The target is a DUF3168 domain-containing protein from Nitrospira, with this sequence: MLTAEVLDAIGGLTAHVKAYAATLPSIVHLKAVPSGVKPSAEAMDSYEVIVTRTQRQSAGTPYKGLNESLVCSLEAFEQGNLIGTVQALLTIIDQLERMQRDTEIEVGRVDEKRLTEYRVALRKVLPGNQPELAEAGRAS

Its binding site combines a largely hydrophobic patch, edged by basic side chains, with two loops that expose backbone groups for hydrogen bonding. All structures here are computed, and every effect on binding is a prediction drawn from the modelled interface rather than a measurement.

The starting design is a 68-residue helical minibinder: SNVTREDLLRLANEGIRFAESKGSEEAFLYFEDLKEWIEVIGVPEDDKEDMARRLREIIAYFERKLAQ

In silico complex, binder last:
Amino acid sequence: MLTAEVLDAIGGLTAHVKAYAATLPSIVHLKAVPSGVKPSAEAMDSYEVIVTRTQRQSAGTPYKGLNESLVCSLEAFEQGNLIGTVQALLTIIDQLERMQRDTEIEVGRVDEKRLTEYRVALRKVLPGNQPELAEAGRAS
Amino acid sequence: SNVTREDLLRLANEGIRFAESKGSEEAFLYFEDLKEWIEVIGVPEDDKEDMARRLREIIAYFERKLAQ
């Protein structure tokens, strides 16, 4: 398994989290969400495909160390736990940076830039950029 | 942005104290989640003013909801 392939997987998961968060109202529980605000079955299936493929490909590589956090991210995503999902993905980025520092993997300049971009994107997914929901909140 | 991380934590704690004073578990859990986001995930510098506005709007939302 190549570093670029791991980053492709993390990028895909990040995109799924971003897409899910964009559908949420601005006033929502970020760790325990009613069933009406969970990701769609299609989104959950797509997320799971990336996680399970990465688990299989990581076998016998240093990237096997990411598998617990990948599973945690999937479980959180399926529960609509946005904080848990983002935290698990940021933990994966931290683990990759640690593996790089410990020379377990090689991370080139392009891949370092991708990790930075993913971290920034993950920190920006908070559903607070929907001002129409603040106006609608009194109806419910 | 002139808003600091400490300012955001202060607003989140204001929401928590409000929720406690009203006995609202829903509001309490919500502000606890936002506080955890601020502490653990972090809020980018260019989003801090929007986040402060959001925290004030959410406090106002729960004030209306709980006053009925």

Binder helix 2 lays W37 and I41 against the patch around target V86, while helix 3 reaches target I27, K124 and L126. Each mutant carries edits to the best binder so far, called the parent.

What is the expected binding outcome of D33W/G42E/Y61T? Binding is predicted to be much diminished. In the parent, D33 hydrogen-bonds to the backbone of target L30 and K31, G42 grazes target R123, and Y61 rests on target I27. Tryptophan cannot mimic a small carboxylate, but the mutant has no reliable modelled placement, so the cause is uncertain.

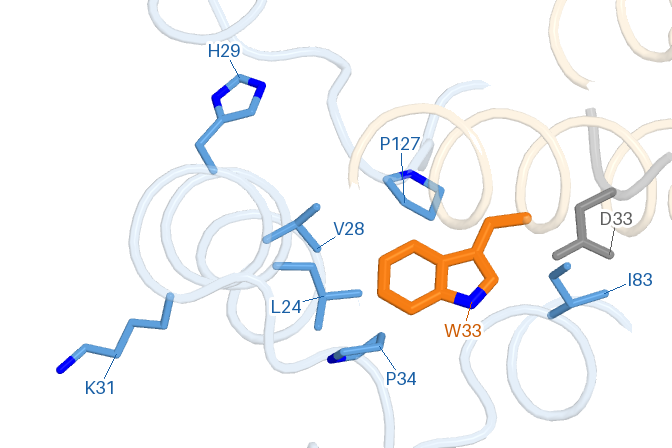
Binder edit D33W is shown near target H29, K31 and I83, with the old side chain gray, the new one orange and target residues blue. Each close-up shows one of several predicted models, with close polar atoms joined by dashes; the text follows the consensus of the predictions, so the two can differ.

In which direction does I41D/D46Y/I58Q push predicted binding? Sharply downward. Binder I41 normally nestles among target V86, Q87, L90 and R123, while D46 pairs with target K124 and I58 has no lasting contact. No dependable complex emerges. Putting a charge against a greasy patch is a plausible cost, though it is not tested alone.

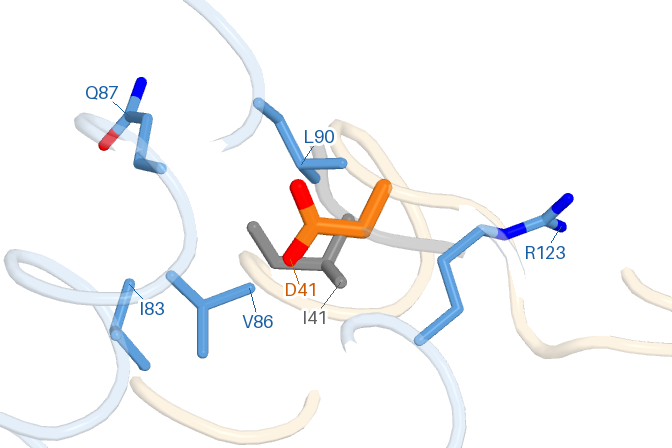
I41D is overlaid on the parent's pose among target V86, Q87, L90 and R123.

Does D46T/D47E make this a weaker binder? Yes, it is predicted to be weaker. Both parent aspartates, early in helix 3, form salt bridges with target K124. Threonine loses the contact, and glutamate only brushes the lysine despite keeping its charge, which suggests that the position of the charge matters too.

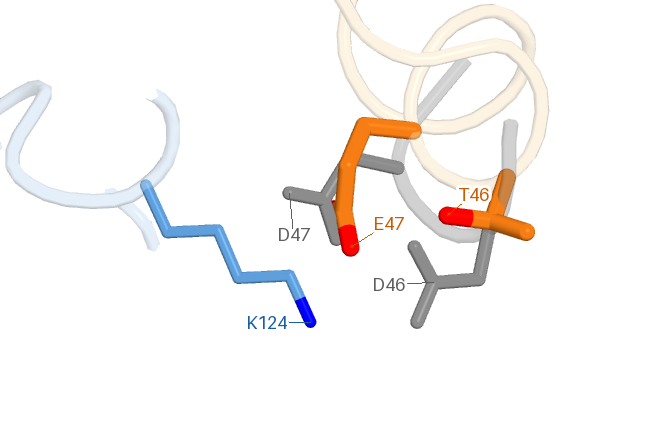
D46T and D47E appear beside target K124.

What should be expected of R54L/E57I? The prediction is far weaker binding. From helix 3, binder R54 hydrogen-bonds to the backbone of target S26 and P127 and leans on target L126, whereas binder E57 has no regular partner. The mutant cannot be placed with confidence. Leucine's side chain donates no hydrogen bonds, which may explain the loss.

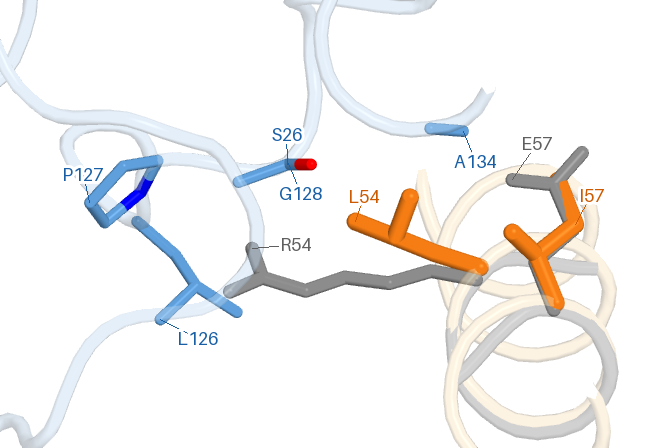
R54L/E57I is laid onto the parent's pose near target S26, L126 and P127.

Which way does W37Q/M51V move computed binding? Steeply down. Binder W37 sits at the center of the interface, touching target L82, I83, V86, R123, V125 and L126, and binder M51 also covers that last leucine. The mutant finds no convincing fit, perhaps because smaller side chains, one of them polar, leave this hydrophobic surface unfilled.

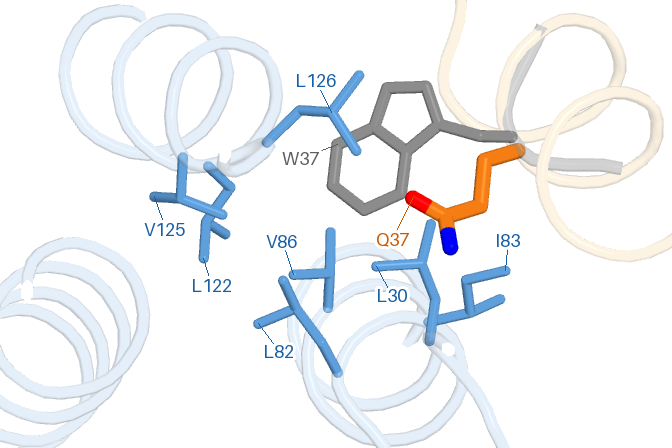
W37Q is superimposed on the parent's pose amid target L82, I83, V86, V125 and L126.

Does E57N weaken the binder? No, predicted binding is stronger, and this mutant becomes the parent. The helix 3 glutamate makes no steady contact, and the asparagine merely grazes target G137. So faint a contact does not explain the gain.

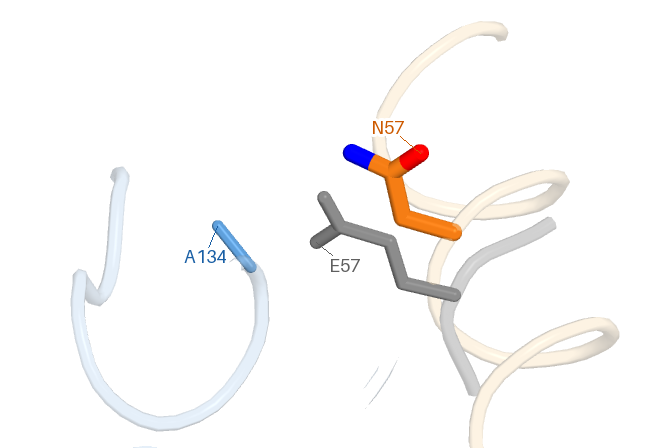
E57N is shown with target A134.

What is the expected effect of E20R/P44L/I58A? Binding is predicted to improve, and all three edits are carried forward. In the binder's loop, P44 touches only target R123, whereas L44 also reaches target V120 and K124. Binder position 58 trades packing against target L133 for a light touch on target I27, and position 20, in helix 1, stays out of contact. Elsewhere, binder D33 picks up target H29, and D46 loses its salt bridge to target K124. Leucine's wider reach is an appealing explanation, but its contribution is not isolated.

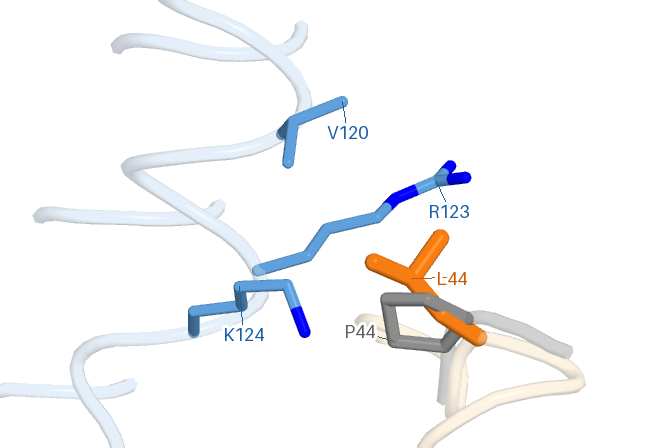
P44L is shown against target V120, R123 and K124.

In which direction does D33T push modelled binding? Strongly downward. Binder D33 contacts target H29 and L30 and hydrogen-bonds to the L30 backbone. Threonine keeps only the packing against L30. Binder E36 also stops packing against target K31, although binder Y61 gains target A136. This lone edit suggests that the target loop favors a carboxylate able to accept a backbone hydrogen bond.

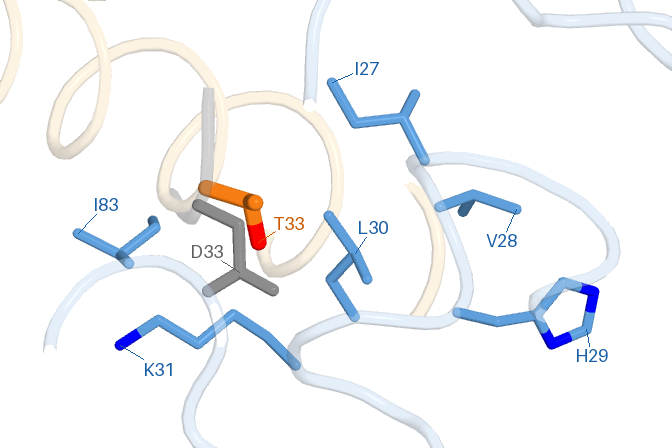
D33T sits beside target H29, L30 and K31.

Is I41V/M51L/R64P a weaker binder than its parent? Yes, according to the prediction. Valine preserves binder I41's backbone hydrogen bond to target R123 but, being one carbon smaller, loses target I83, Q87 and L90. Binder L51 only skims target L126, where methionine packs. Proline removes a faint contact with target E135 and may also distort helix 3.

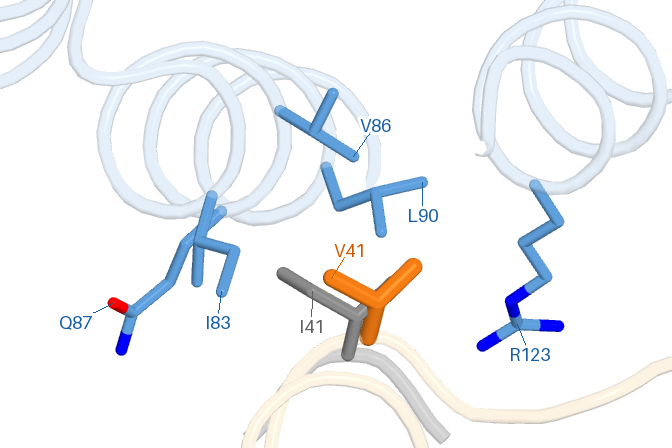
I41V is surrounded by target I83, V86, Q87, L90 and R123.

What binding outcome is expected from L29I/D33R/I41Y? A large loss is predicted. All three edits fall on helix 2, where the parent's L29 meets target H29, D33 bonds to the target L30 backbone, and I41 fits beside target V86. The mutant's placement is unresolved. Charge reversal at position 33 and crowding at 41 are both possible causes.

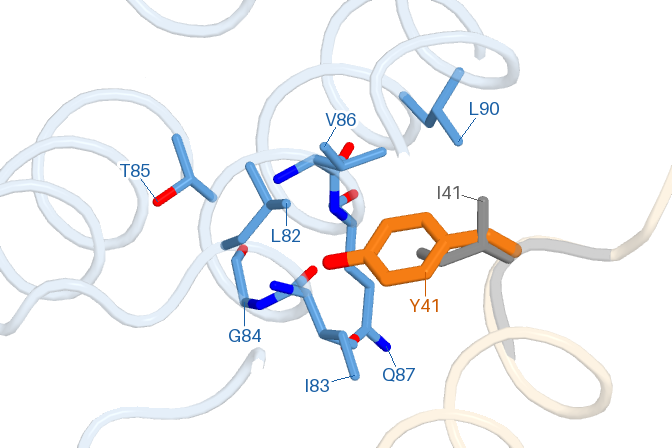
I41Y is overlaid on the parent's pose near target I83, V86, Q87 and L90.

Where does F62P/R64H send predicted binding? Far downward. Binder F62 lies against target I27, and R64 just reaches target E135. No trustworthy pose results. Proline removes the aromatic ring and a backbone hydrogen-bond donor, so it may damage both the contact and helix 3.

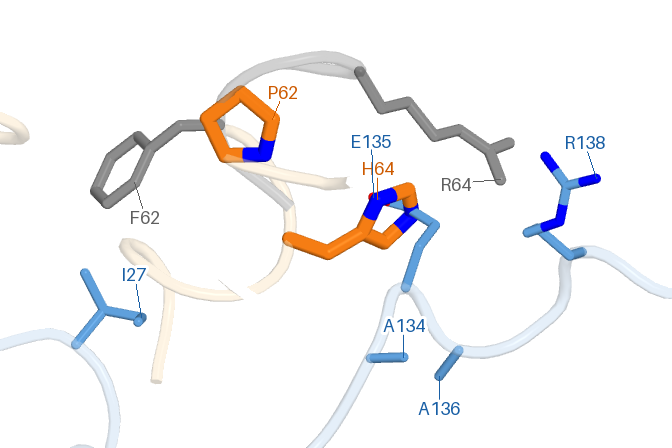
F62P/R64H is laid onto the parent's pose near target I27 and E135.

Does D33W/E36F weaken binding? Yes, greatly, by prediction. In the parent, D33 holds the backbone of target L30, while E36 forms a salt bridge with target K31 and touches target I83. With both acids replaced, the binder has no clear placement. Two large rings may be more than this edge of the site can accommodate.

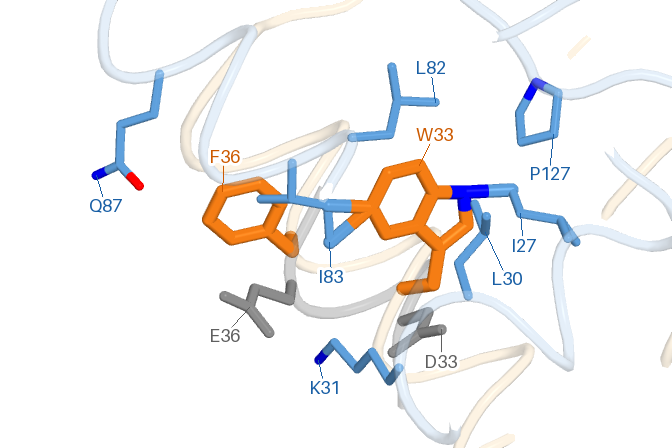
D33W/E36F appears with target L30, K31 and I83.

What is the expected result of R54L/N57I? Modelled binding is much poorer. Binder R54 lies along target L126 and G128 and hydrogen-bonds to the backbone of target P127, while binder N57 has no persistent contact in this parent. The modelled complex is again unreliable, consistent with a need for the arginine, although a second edit again accompanies its loss.

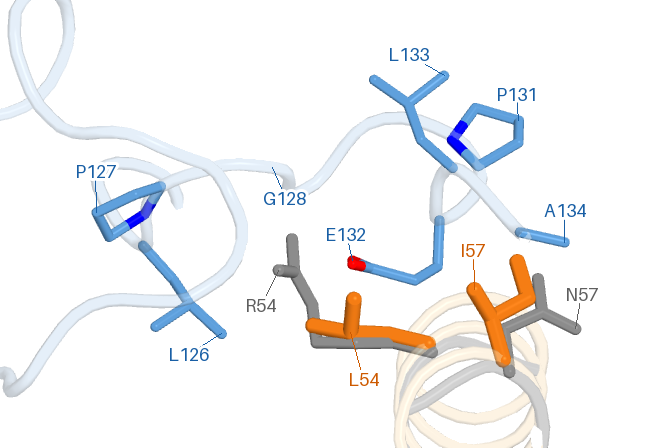
R54L/N57I is superimposed on the parent's pose beside target L126, P127 and G128.

In which direction does I41V/M51I/Y61I push computed binding? Downward. Binder V41 again gives up target I83, Q87 and L90, and I51 scarcely meets target L126. The binder shifts, with position 61 leaving target I27 for target P131 and L133. Binder Y30, A58 and F62 also gather on that proline, while R54 slips off target L126. The new contacts apparently fail to make up for thinner packing at the center.

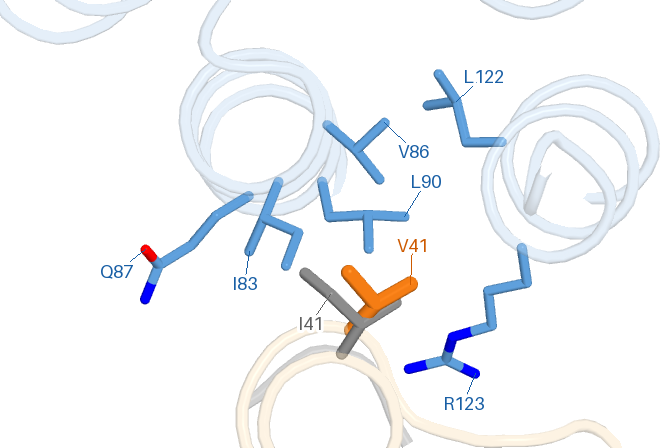
I41V is shown among target I83, V86, Q87, L90 and R123.

Does E36I/R64A make a weaker binder? No, one predicted to be stronger, and it becomes the parent. Binder I36 keeps the contact with target I83 but gives up the salt bridge to target K31, and A64 drops a glancing contact with target E135. Binder Y30 gains a hydrogen bond to the target S26 backbone, D33 packs against target I83 and D47 against target K124, although I41 loses target L90. A nonpolar neighbor may suit target I83 well enough to outweigh the salt bridge, but neither edit is tested separately.

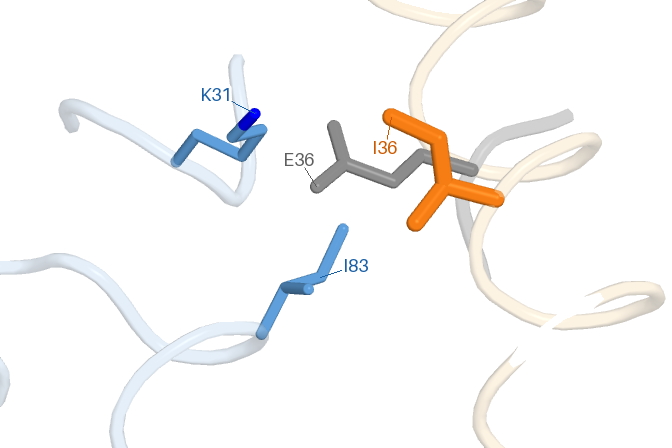
E36I is shown beside target K31 and I83.

What is the probable outcome of D50F/M51L/R54L? Binding is expected to fall sharply. Binder F50 reaches target G128 and N129, where aspartate has no steady partner. However, L51 hardly touches target L126, and L54 loses the hydrogen bond to target P127. The binder shifts, parting Y30 from the target S26 backbone and D33 from target H29. Added aromatic packing seems a poor trade for these interactions.

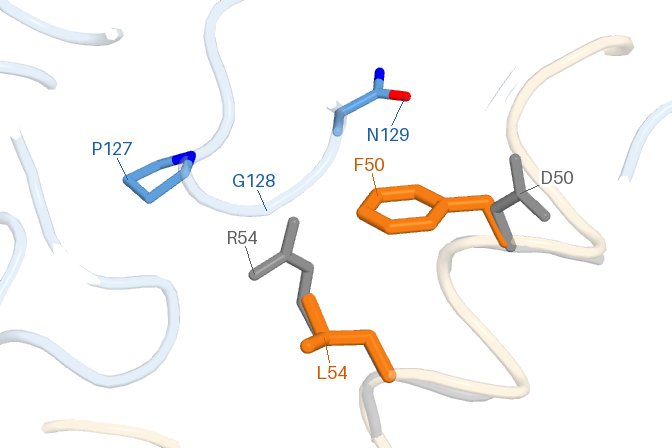
R54L and D50F appear near target P127, G128 and N129, with the parent laid onto the new pose.

Which way does L29R/I36K/A60I push predicted binding? A long way down. Binder position 29 loses target H29, K36 only brushes target I83 where isoleucine packs, and position 60 remains out of contact. Binder Y30's hydrogen bond also goes, as do the contacts of D33 with target I83 and L44 with target V120, though I41 regains target L90. New positive charges may be unwelcome near target K31.

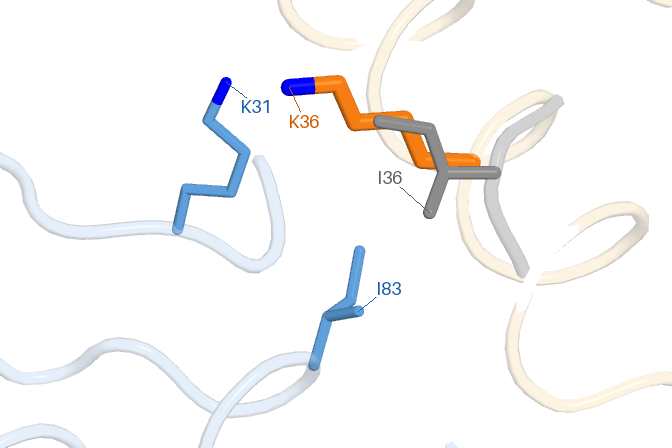
I36K is shown with target K31 and I83.

Does D33R weaken this binder? Yes, its predicted binding is far weaker. Binder D33 hydrogen-bonds to target H29 and the L30 backbone and touches target I83, whereas arginine retains only packing against L30. The pose moves, bringing binder W37 onto target P127 but breaking the hydrogen bonds made by binder Y30 and I41. Since neutral threonine also fares badly here, losing aspartate's bonds probably matters beyond any added bulk or positive charge.

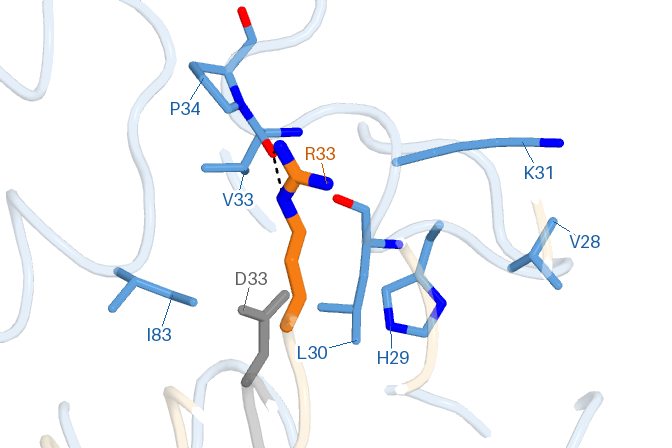
D33R appears beside target H29, L30, K31 and I83.

The best design overall carries E20R/E36I/P44L/E57N/I58A/R64A. Its interface is modelled with confidence, and it is predicted to bind far better than the starting design. Its sequence is: SNVTREDLLRLANEGIRFARSKGSEEAFLYFEDLKIWIEVIGVLEDDKEDMARRLRNAIAYFEAKLAQ

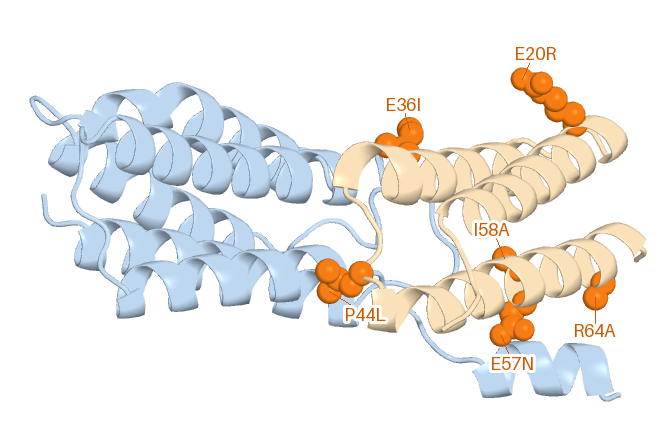
The final complex shows the target in pale blue and the binder in pale orange, with side chains that differ from the start as orange spheres.

The predictions favor a hydrophobic center on binder helix 2, with a large aromatic at W37 and isoleucine at 41 over target I83 and V86. Nonpolar side chains surround it: binder I36 against target I83, L44 against target V120, L34 and M51 against target L126, and Y30, Y61 and F62 against target I27. At the rim they favor well-placed polar groups, with binder D33 bonding to target H29 and L30, R54 to the backbone of target P127, and D47 pairing with target K124.

The case for aspartate at 33 is the most direct, since most other preferences are inferred from combined edits. On that evidence, the predictions argue against shrinking, enlarging or charging binder position 41, replacing W37 or R54, putting branched side chains at 51, adding positive charge near target K31, or placing proline in helix 3. New contacts at the periphery do not appear to compensate for losses at these positions.